Client: The target is the UPF0102 protein SAMN02745129_3518, from Pseudomonadota.

Target sequence: MTRARGDWAEQRACDFLQAQGLTPLARNVHCRFGEVDLVMQASNQLVFVEVKYRRSGGFGGASAAVTPAKQQKLRLAAQWYLQQHGWEDRPCRFDVVAMTGEHIDWIENAF

Starting nanobody, numbered sequentially along its chain: EVQLVESGGGTVQPGGSLRLSCEVSGTIRNIQTMGWDRQAPGKQRELVATILRSGGLYYADSVKGRFAISRDKDKNTVYLEMNNLKPEDTAVYYCDVEQKDPETGEVTESWGQGTQVTVSS

The predicted pose of the binder on its target:
Amino acid sequence: MTRARGDWAEQRACDFLQAQGLTPLARNVHCRFGEVDLVMQASNQLVFVEVKYRRSGGFGGASAAVTPAKQQKLRLAAQWYLQQHGWEDRPCRFDVVAMTGEHIDWIENAF
Amino acid sequence: EVQLVESGGGTVQPGGSLRLSCEVSGTIRNIQTMGWDRQAPGKQRELVATILRSGGLYYADSVKGRFAISRDKDKNTVYLEMNNLKPEDTAVYYCDVEQKDPETGEVTESWGQGTQVTVSS
């Protein structure tokens, strides 16, 4: 149930970022201490993406803010992914794609 | 075949300290993470702390600031320093490692037999 909604939002975020010129490398990277929703490539830089979604009709939209605890889990999951591929020395960044209904806010280098 | 042997468990009073050790032997290659799980009676096993090959550190919220994980790269040994112990820390502590299969790239976990930590109230 929640995964089916998350998969939809992640697909939309991935399509949006591809339209911006990024290349998808992986989705739903999981390890025991964290997860990354999307891994994209922008030129020679790896981009780890947190997708946030909120259905329209509530107060405000999806927050682009990511808590310090979630940032730590994202950084650890990204490090895990990099070591799996031998890419520890590649430049990387963390982006947020915040979706409220059909609206998309893309925040580069969010943290 | 990787073998993991935990030691250092025991009984302590609240506020006490213990240091757990895990020696990793056998065919050791492509270790991705080393860490500690614990399981209290009647509870599910939970991840306590992990150290990545790259040096990243994870701690469960319940142990942050009290526990410290470290490794000795030369001896393939992982340690868990446990300070300011509380009765809720009572559990069997298991060493765990994730290894990457060199043929398939699959990541798998291995566990030791565990060491008992008891914090008497």

Consultant: Every structure and binding outcome here is a computed prediction, not a measurement.

Client: The first design swaps G56I and Y58M in the binder's CDR2. Gly56 grazes target Leu76 and Gln79, while Tyr58 rests against target Phe33 and Leu76. Does this variant still hold onto the target as well as before?

Consultant: No, it is predicted to hold on far less well, so the starting design remains our reference. No reliable bound arrangement emerges. Isoleucine may crowd the space glycine leaves, or methionine may be a poor substitute for the aromatic ring.

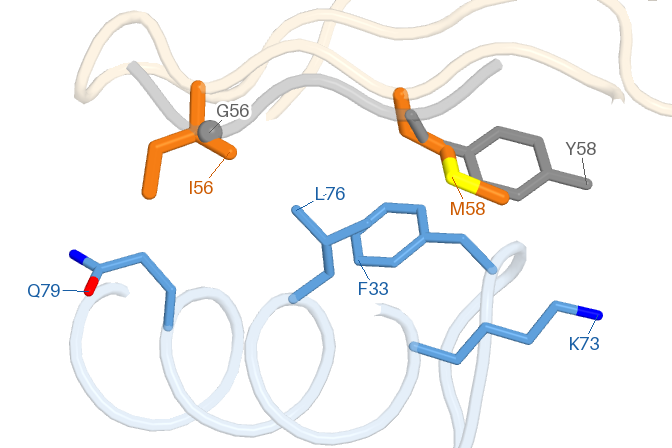
G56I and Y58M near target Phe33, Lys73, Leu76 and Gln79, with old side chains gray, new ones orange and target residues blue. Dashes in these pictures mark polar contacts in a single prediction; the description keeps to bonds found in a majority of the models.

Client: Binder Thr50, in CDR2, sits against target Phe33. If the T50V variant were made, would it lose grip?

Consultant: No, its predicted grip stays about the same, and the reference keeps threonine. Valine meets Phe33 too and has a similar shape, which suggests the hydroxyl is dispensable.

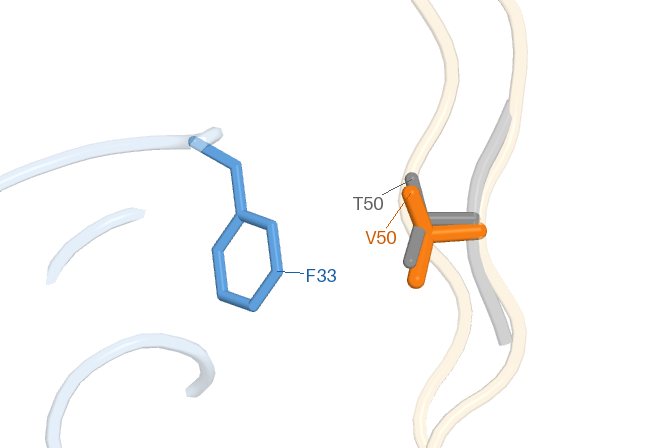
T50V beside target Phe33.

Client: Binder Leu57 brushes target Gln72 and Leu76, next to Tyr58 on target Phe33 and Leu76. Does L57R with Y58D make this a better binder?

Consultant: No, a far worse one by prediction, with no trustworthy placement on the target. Both swaps bring charge toward a hydrophobic patch, where shedding water is probably costly, and one also removes the ring. Either could be responsible.

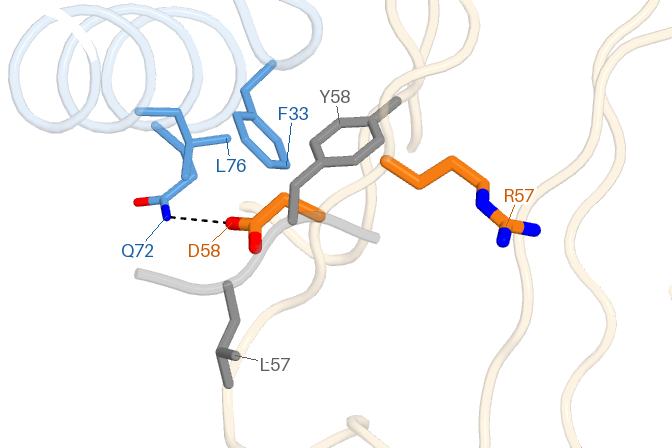
L57R and Y58D with target Phe33, Gln72 and Leu76.

Client: Binder Leu52, in CDR2, nestles among target Phe33, Gln79, Trp80 and Gln83, whereas Leu57 only skims target Gln72 and Leu76. Could you tell me whether L52I with L57F improves affinity?

Consultant: No, predicted affinity drops sharply, and the complex is too uncertain to read contacts from. Isoleucine branches closer to the backbone and may fit that hollow badly, though the bulkier Phe57 could also interfere.

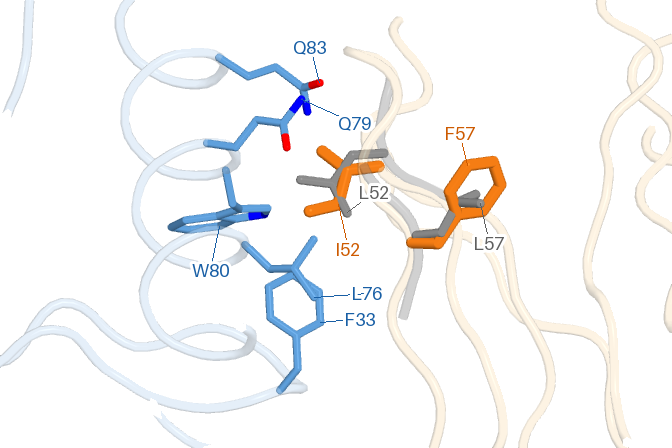
L52I and L57F with target Phe33, Leu76, Gln79, Trp80 and Gln83.

Client: Binder Ser54, in CDR2, hydrogen-bonds to target Gln79 and, through its backbone, to target Gln83. Is the S54N variant worse at binding than the reference?

Consultant: Yes, it is predicted to be worse. Asparagine still bonds to Gln79 and also leans on it, but the backbone bond to Gln83 disappears. That loss may weaken the loop's attachment to the target helix.

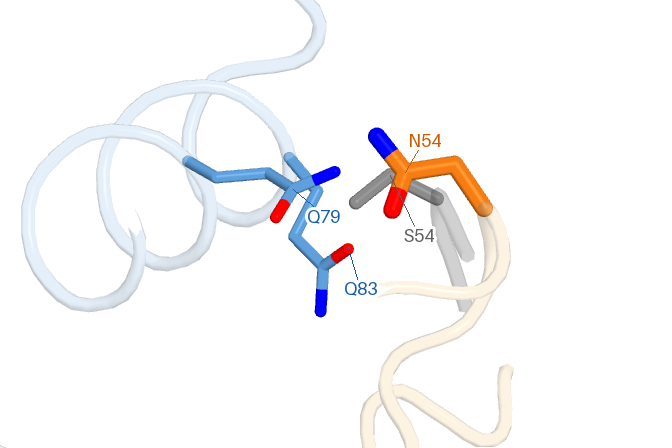
S54N beside target Gln79 and Gln83.

Client: In the binder's CDR3, Asp96 forms a salt bridge with target Arg32, and Val107 just reaches target Gln84. Is D96G with V107R a favorable change?

Consultant: No, it is predicted to be strongly unfavorable, and no dependable complex appears. Glycine removes a negative partner for Arg32 and may loosen the loop, while arginine adds bulk and positive charge. Their effects cannot be separated here.

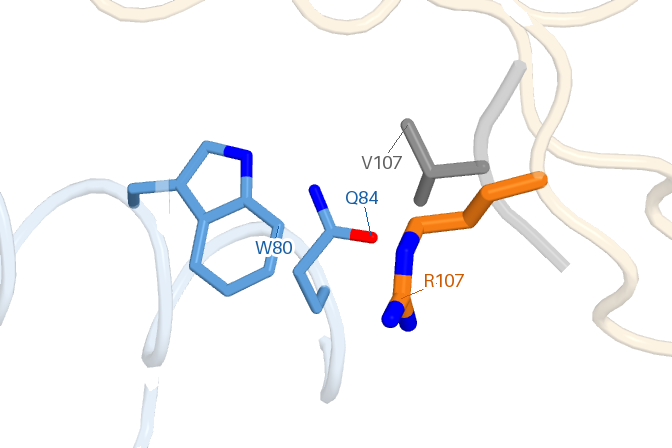
V107R near target Trp80 and Gln84.

Client: Another design pairs L52F with S54L. Binder Leu52 contacts target Phe33, Gln79, Trp80 and Gln83, and Ser54 bonds to both of those glutamines. Does this variant hold on as well as before?

Consultant: No, its modelled hold is much weaker, with no convincing docking position. Phenylalanine may be too large for the space around position 52, but this pair alone cannot show which swap is responsible.

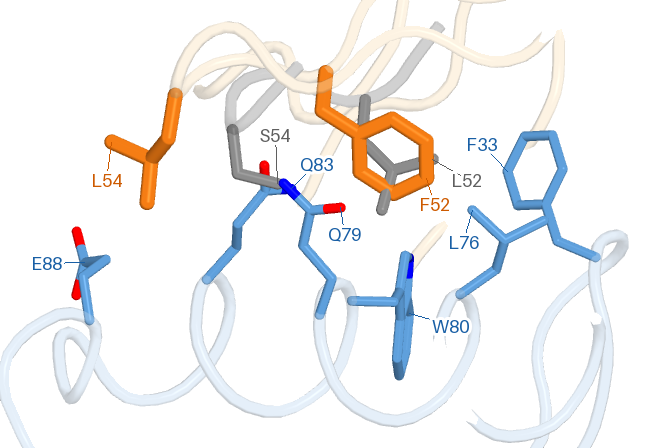
L52F and S54L with target Phe33, Leu76, Gln79, Trp80, Gln83 and Glu88.

Client: If S54L were made alone, replacing the serine that bonds to target Gln79 and Gln83, would the binder lose grip?

Consultant: No, its predicted grip tightens, and this becomes the reference. Leu54 keeps the backbone bond to Gln83 and lies against target Gln79, Gln83 and Glu88, while binder Gly56 gains a backbone bond to Gln79. The carbon stems of those polar side chains probably give leucine a useful surface. This also points to L52F as the problem in the previous pair.

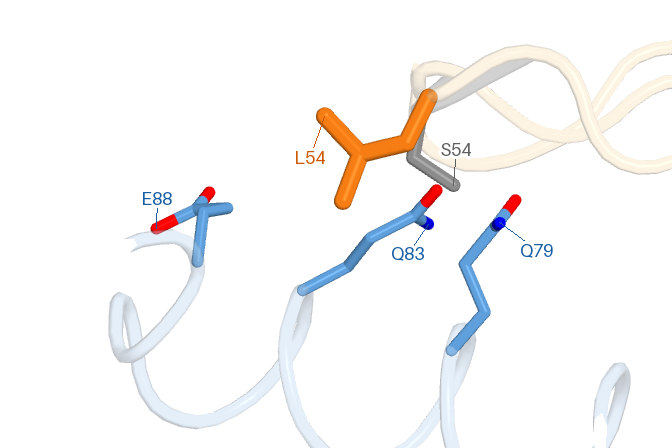
S54L among target Gln79, Gln83 and Glu88.

Client: Binder Glu109, in CDR3, makes a salt bridge with target Arg32. Does E109D make this a better binder?

Consultant: No, it is predicted to be about the same, so the reference stands. The shorter aspartate has no lasting target contact, while binder Gln32 gains a hydrogen bond to target Gln83. Either this salt bridge matters little or the new bond offsets its loss.

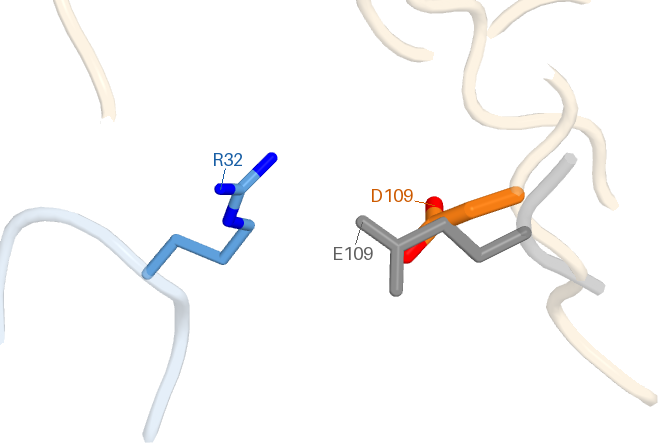
E109D with target Arg32.

Client: Binder Thr50 now only grazes target Phe33, while Tyr58 still covers target Phe33 and Leu76. Does T50A with Y58M improve affinity?

Consultant: No, computed affinity falls steeply. Yet Ala50 meets Phe33, and Met58 meets both Phe33 and Leu76, so the contacts alone do not explain it. Perhaps a flexible chain cannot match the fit of a flat ring, though the alanine may contribute.

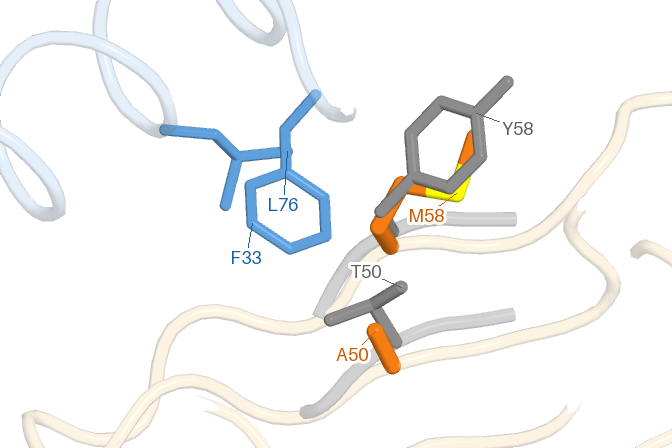
T50A and Y58M beside target Phe33 and Leu76.

Client: Binder Gly56 has its backbone bond to target Gln79. Is G56A worse at binding than the reference?

Consultant: Yes, the prediction is worse. That bond survives, binder Gln32 gains a bond to target Gln83, and binder Glu109 settles against target Arg32, so the cause is not evident from the contacts. The loop may need glycine's small size or backbone freedom.

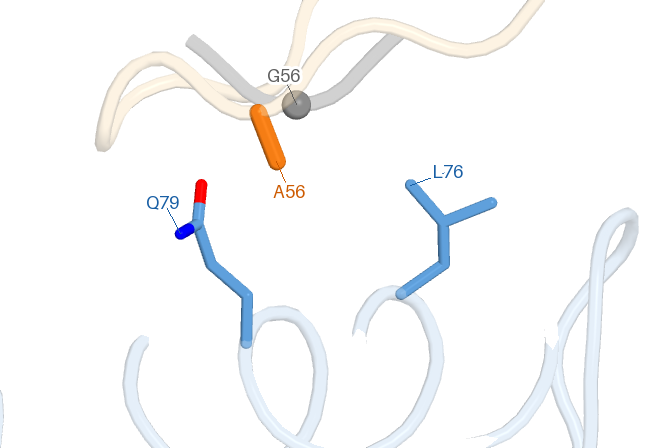
G56A near target Leu76 and Gln79.

Client: Y58V changes only the binder tyrosine lying on target Phe33 and Leu76. Could you say whether that is favorable?

Consultant: No, it is predicted to be highly unfavorable, leaving no credible binding arrangement. This isolates position 58. Valine is probably too short to span both hydrophobic partners, consistent with the large losses in every design that replaces this ring.

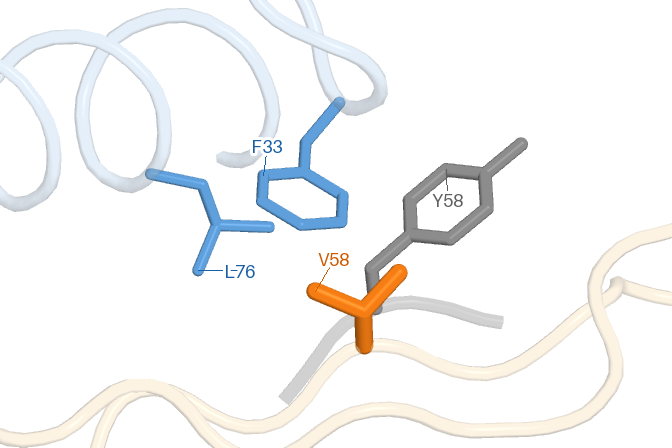
Y58V beside target Phe33 and Leu76.

Client: Binder Ile28, in CDR1, has no consistent target contact, and Val107 lightly touches target Gln84. With I28T and V107L, does the binder hold on as well as before?

Consultant: Yes, and it is predicted to hold even better, so both swaps join the reference. Leu107 fits against target Trp80 and Gln84, and binder Glu98 now presses on Trp80 too. Thr28 still makes no regular contact. Leucine's longer reach is the likelier explanation, although neither swap appears alone.

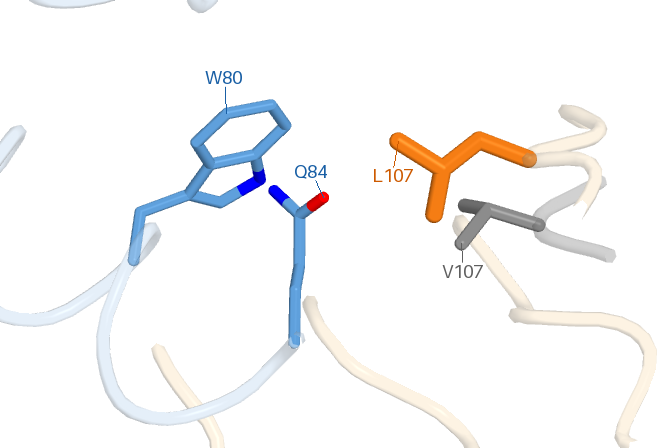
V107L beside target Trp80 and Gln84.

Client: In CDR3, binder Glu103 has no stable target partner, while Glu109 pairs with target Arg32. Would E103R with E109N loosen the grip?

Consultant: No, the grip is expected to tighten, and both swaps enter the reference. Neither new residue holds a target contact, and the salt bridge from 109 is gone, so the contacts leave this gain unexplained. A shift in the loop's charge or shape is possible.

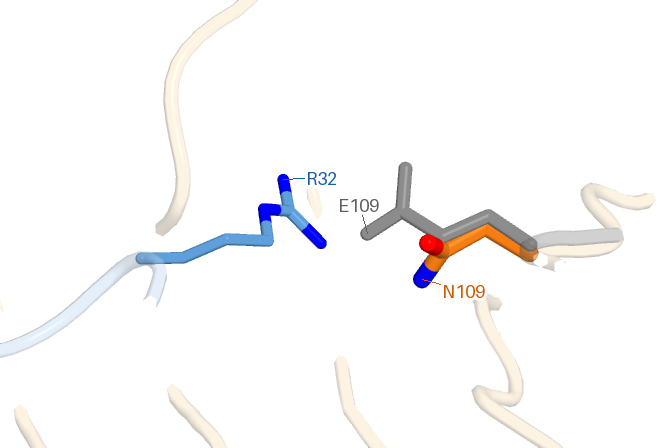
E109N with target Arg32.

Client: Binder Met34, in CDR1, makes no persistent contact with the target. Does M34K make a better binder?

Consultant: No, predicted binding is essentially unchanged, and the reference keeps methionine. Lysine finds no target partner either, which probably accounts for the indifference.

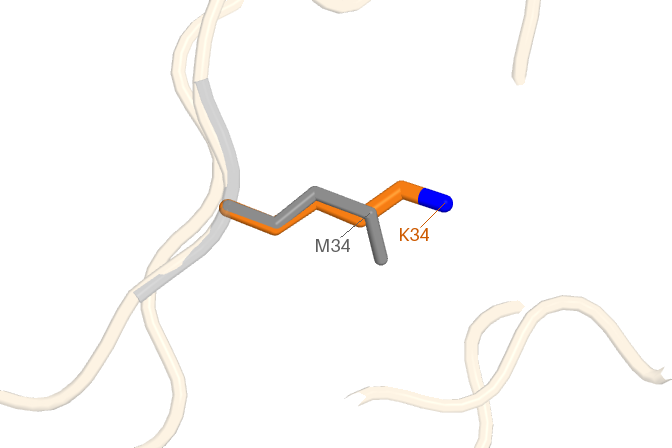
M34K, with no target residue close enough to be drawn.

Client: Binder Asp96 bridges to target Arg32, and Leu107 rests on target Trp80 and Gln84. Does D96T with L107D improve affinity?

Consultant: No, predicted affinity drops a long way. Thr96 loses the salt bridge, and Asp107 scarcely reaches Trp80 and Gln84. Two hydrogen bonds also vanish, from binder Arg53 to the target Gln83 backbone and from binder Glu98 to Trp80. Losing a charge pair and putting an acid beside an aromatic ring could each unsettle the interface.

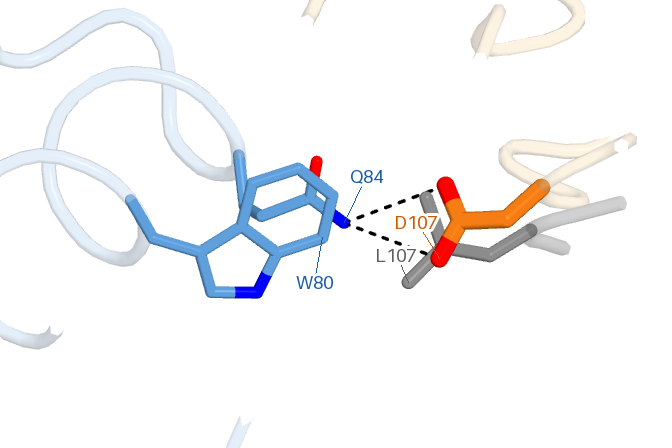
L107D beside target Trp80 and Gln84.

Client: Which design comes out best overall?

Consultant: The one carrying I28T, S54L, E103R, V107L and E109N. It is predicted to bind far better than the starting nanobody, with a confidently modelled interface.

Its sequence: EVQLVESGGGTVQPGGSLRLSCEVSGTTRNIQTMGWDRQAPGKQRELVATILRLGGLYYADSVKGRFAISRDKDKNTVYLEMNNLKPEDTAVYYCDVEQKDPRTGELTNSWGQGTQVTVSS

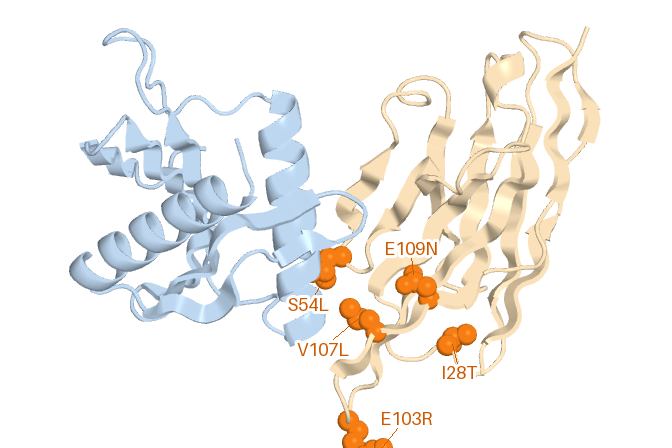
The whole final complex, with the target pale blue, the binder pale orange and side chains that differ from the start as orange spheres.

Client: What does this target want from a binder?

Consultant: The predictions favor well-fitted hydrophobic cover over the target's loop residue Phe33 and its helix from Leu76 to Gln84. On the binder, that means aromatic Tyr58 and leucines at 52, 54 and 107, with glycine at 56. Single swaps support the choices at 54, 56 and 58, while the evidence for 52 and 107 comes from paired swaps.

They also favor polar partners around that patch. Binder Asp37 and Asp96 pair with target Arg32, binder Arg53 pairs with target Glu88, and binder Gln32, Glu98 and Lys100 hydrogen-bond to target Gln83, Trp80 and Gln84 respectively. Of these, only Asp96 is ever swapped, and never alone. Binder position 109 needs no acid, 50 accepts valine, and 34 accepts lysine.

The predictions argue against enlarging Gly56, replacing Tyr58 with a nonaromatic residue, or losing the backbone bond from position 54 to target Gln83. The paired swaps also caution against reshaping Leu52, removing Asp96, and putting charge at 57, 58 or 107.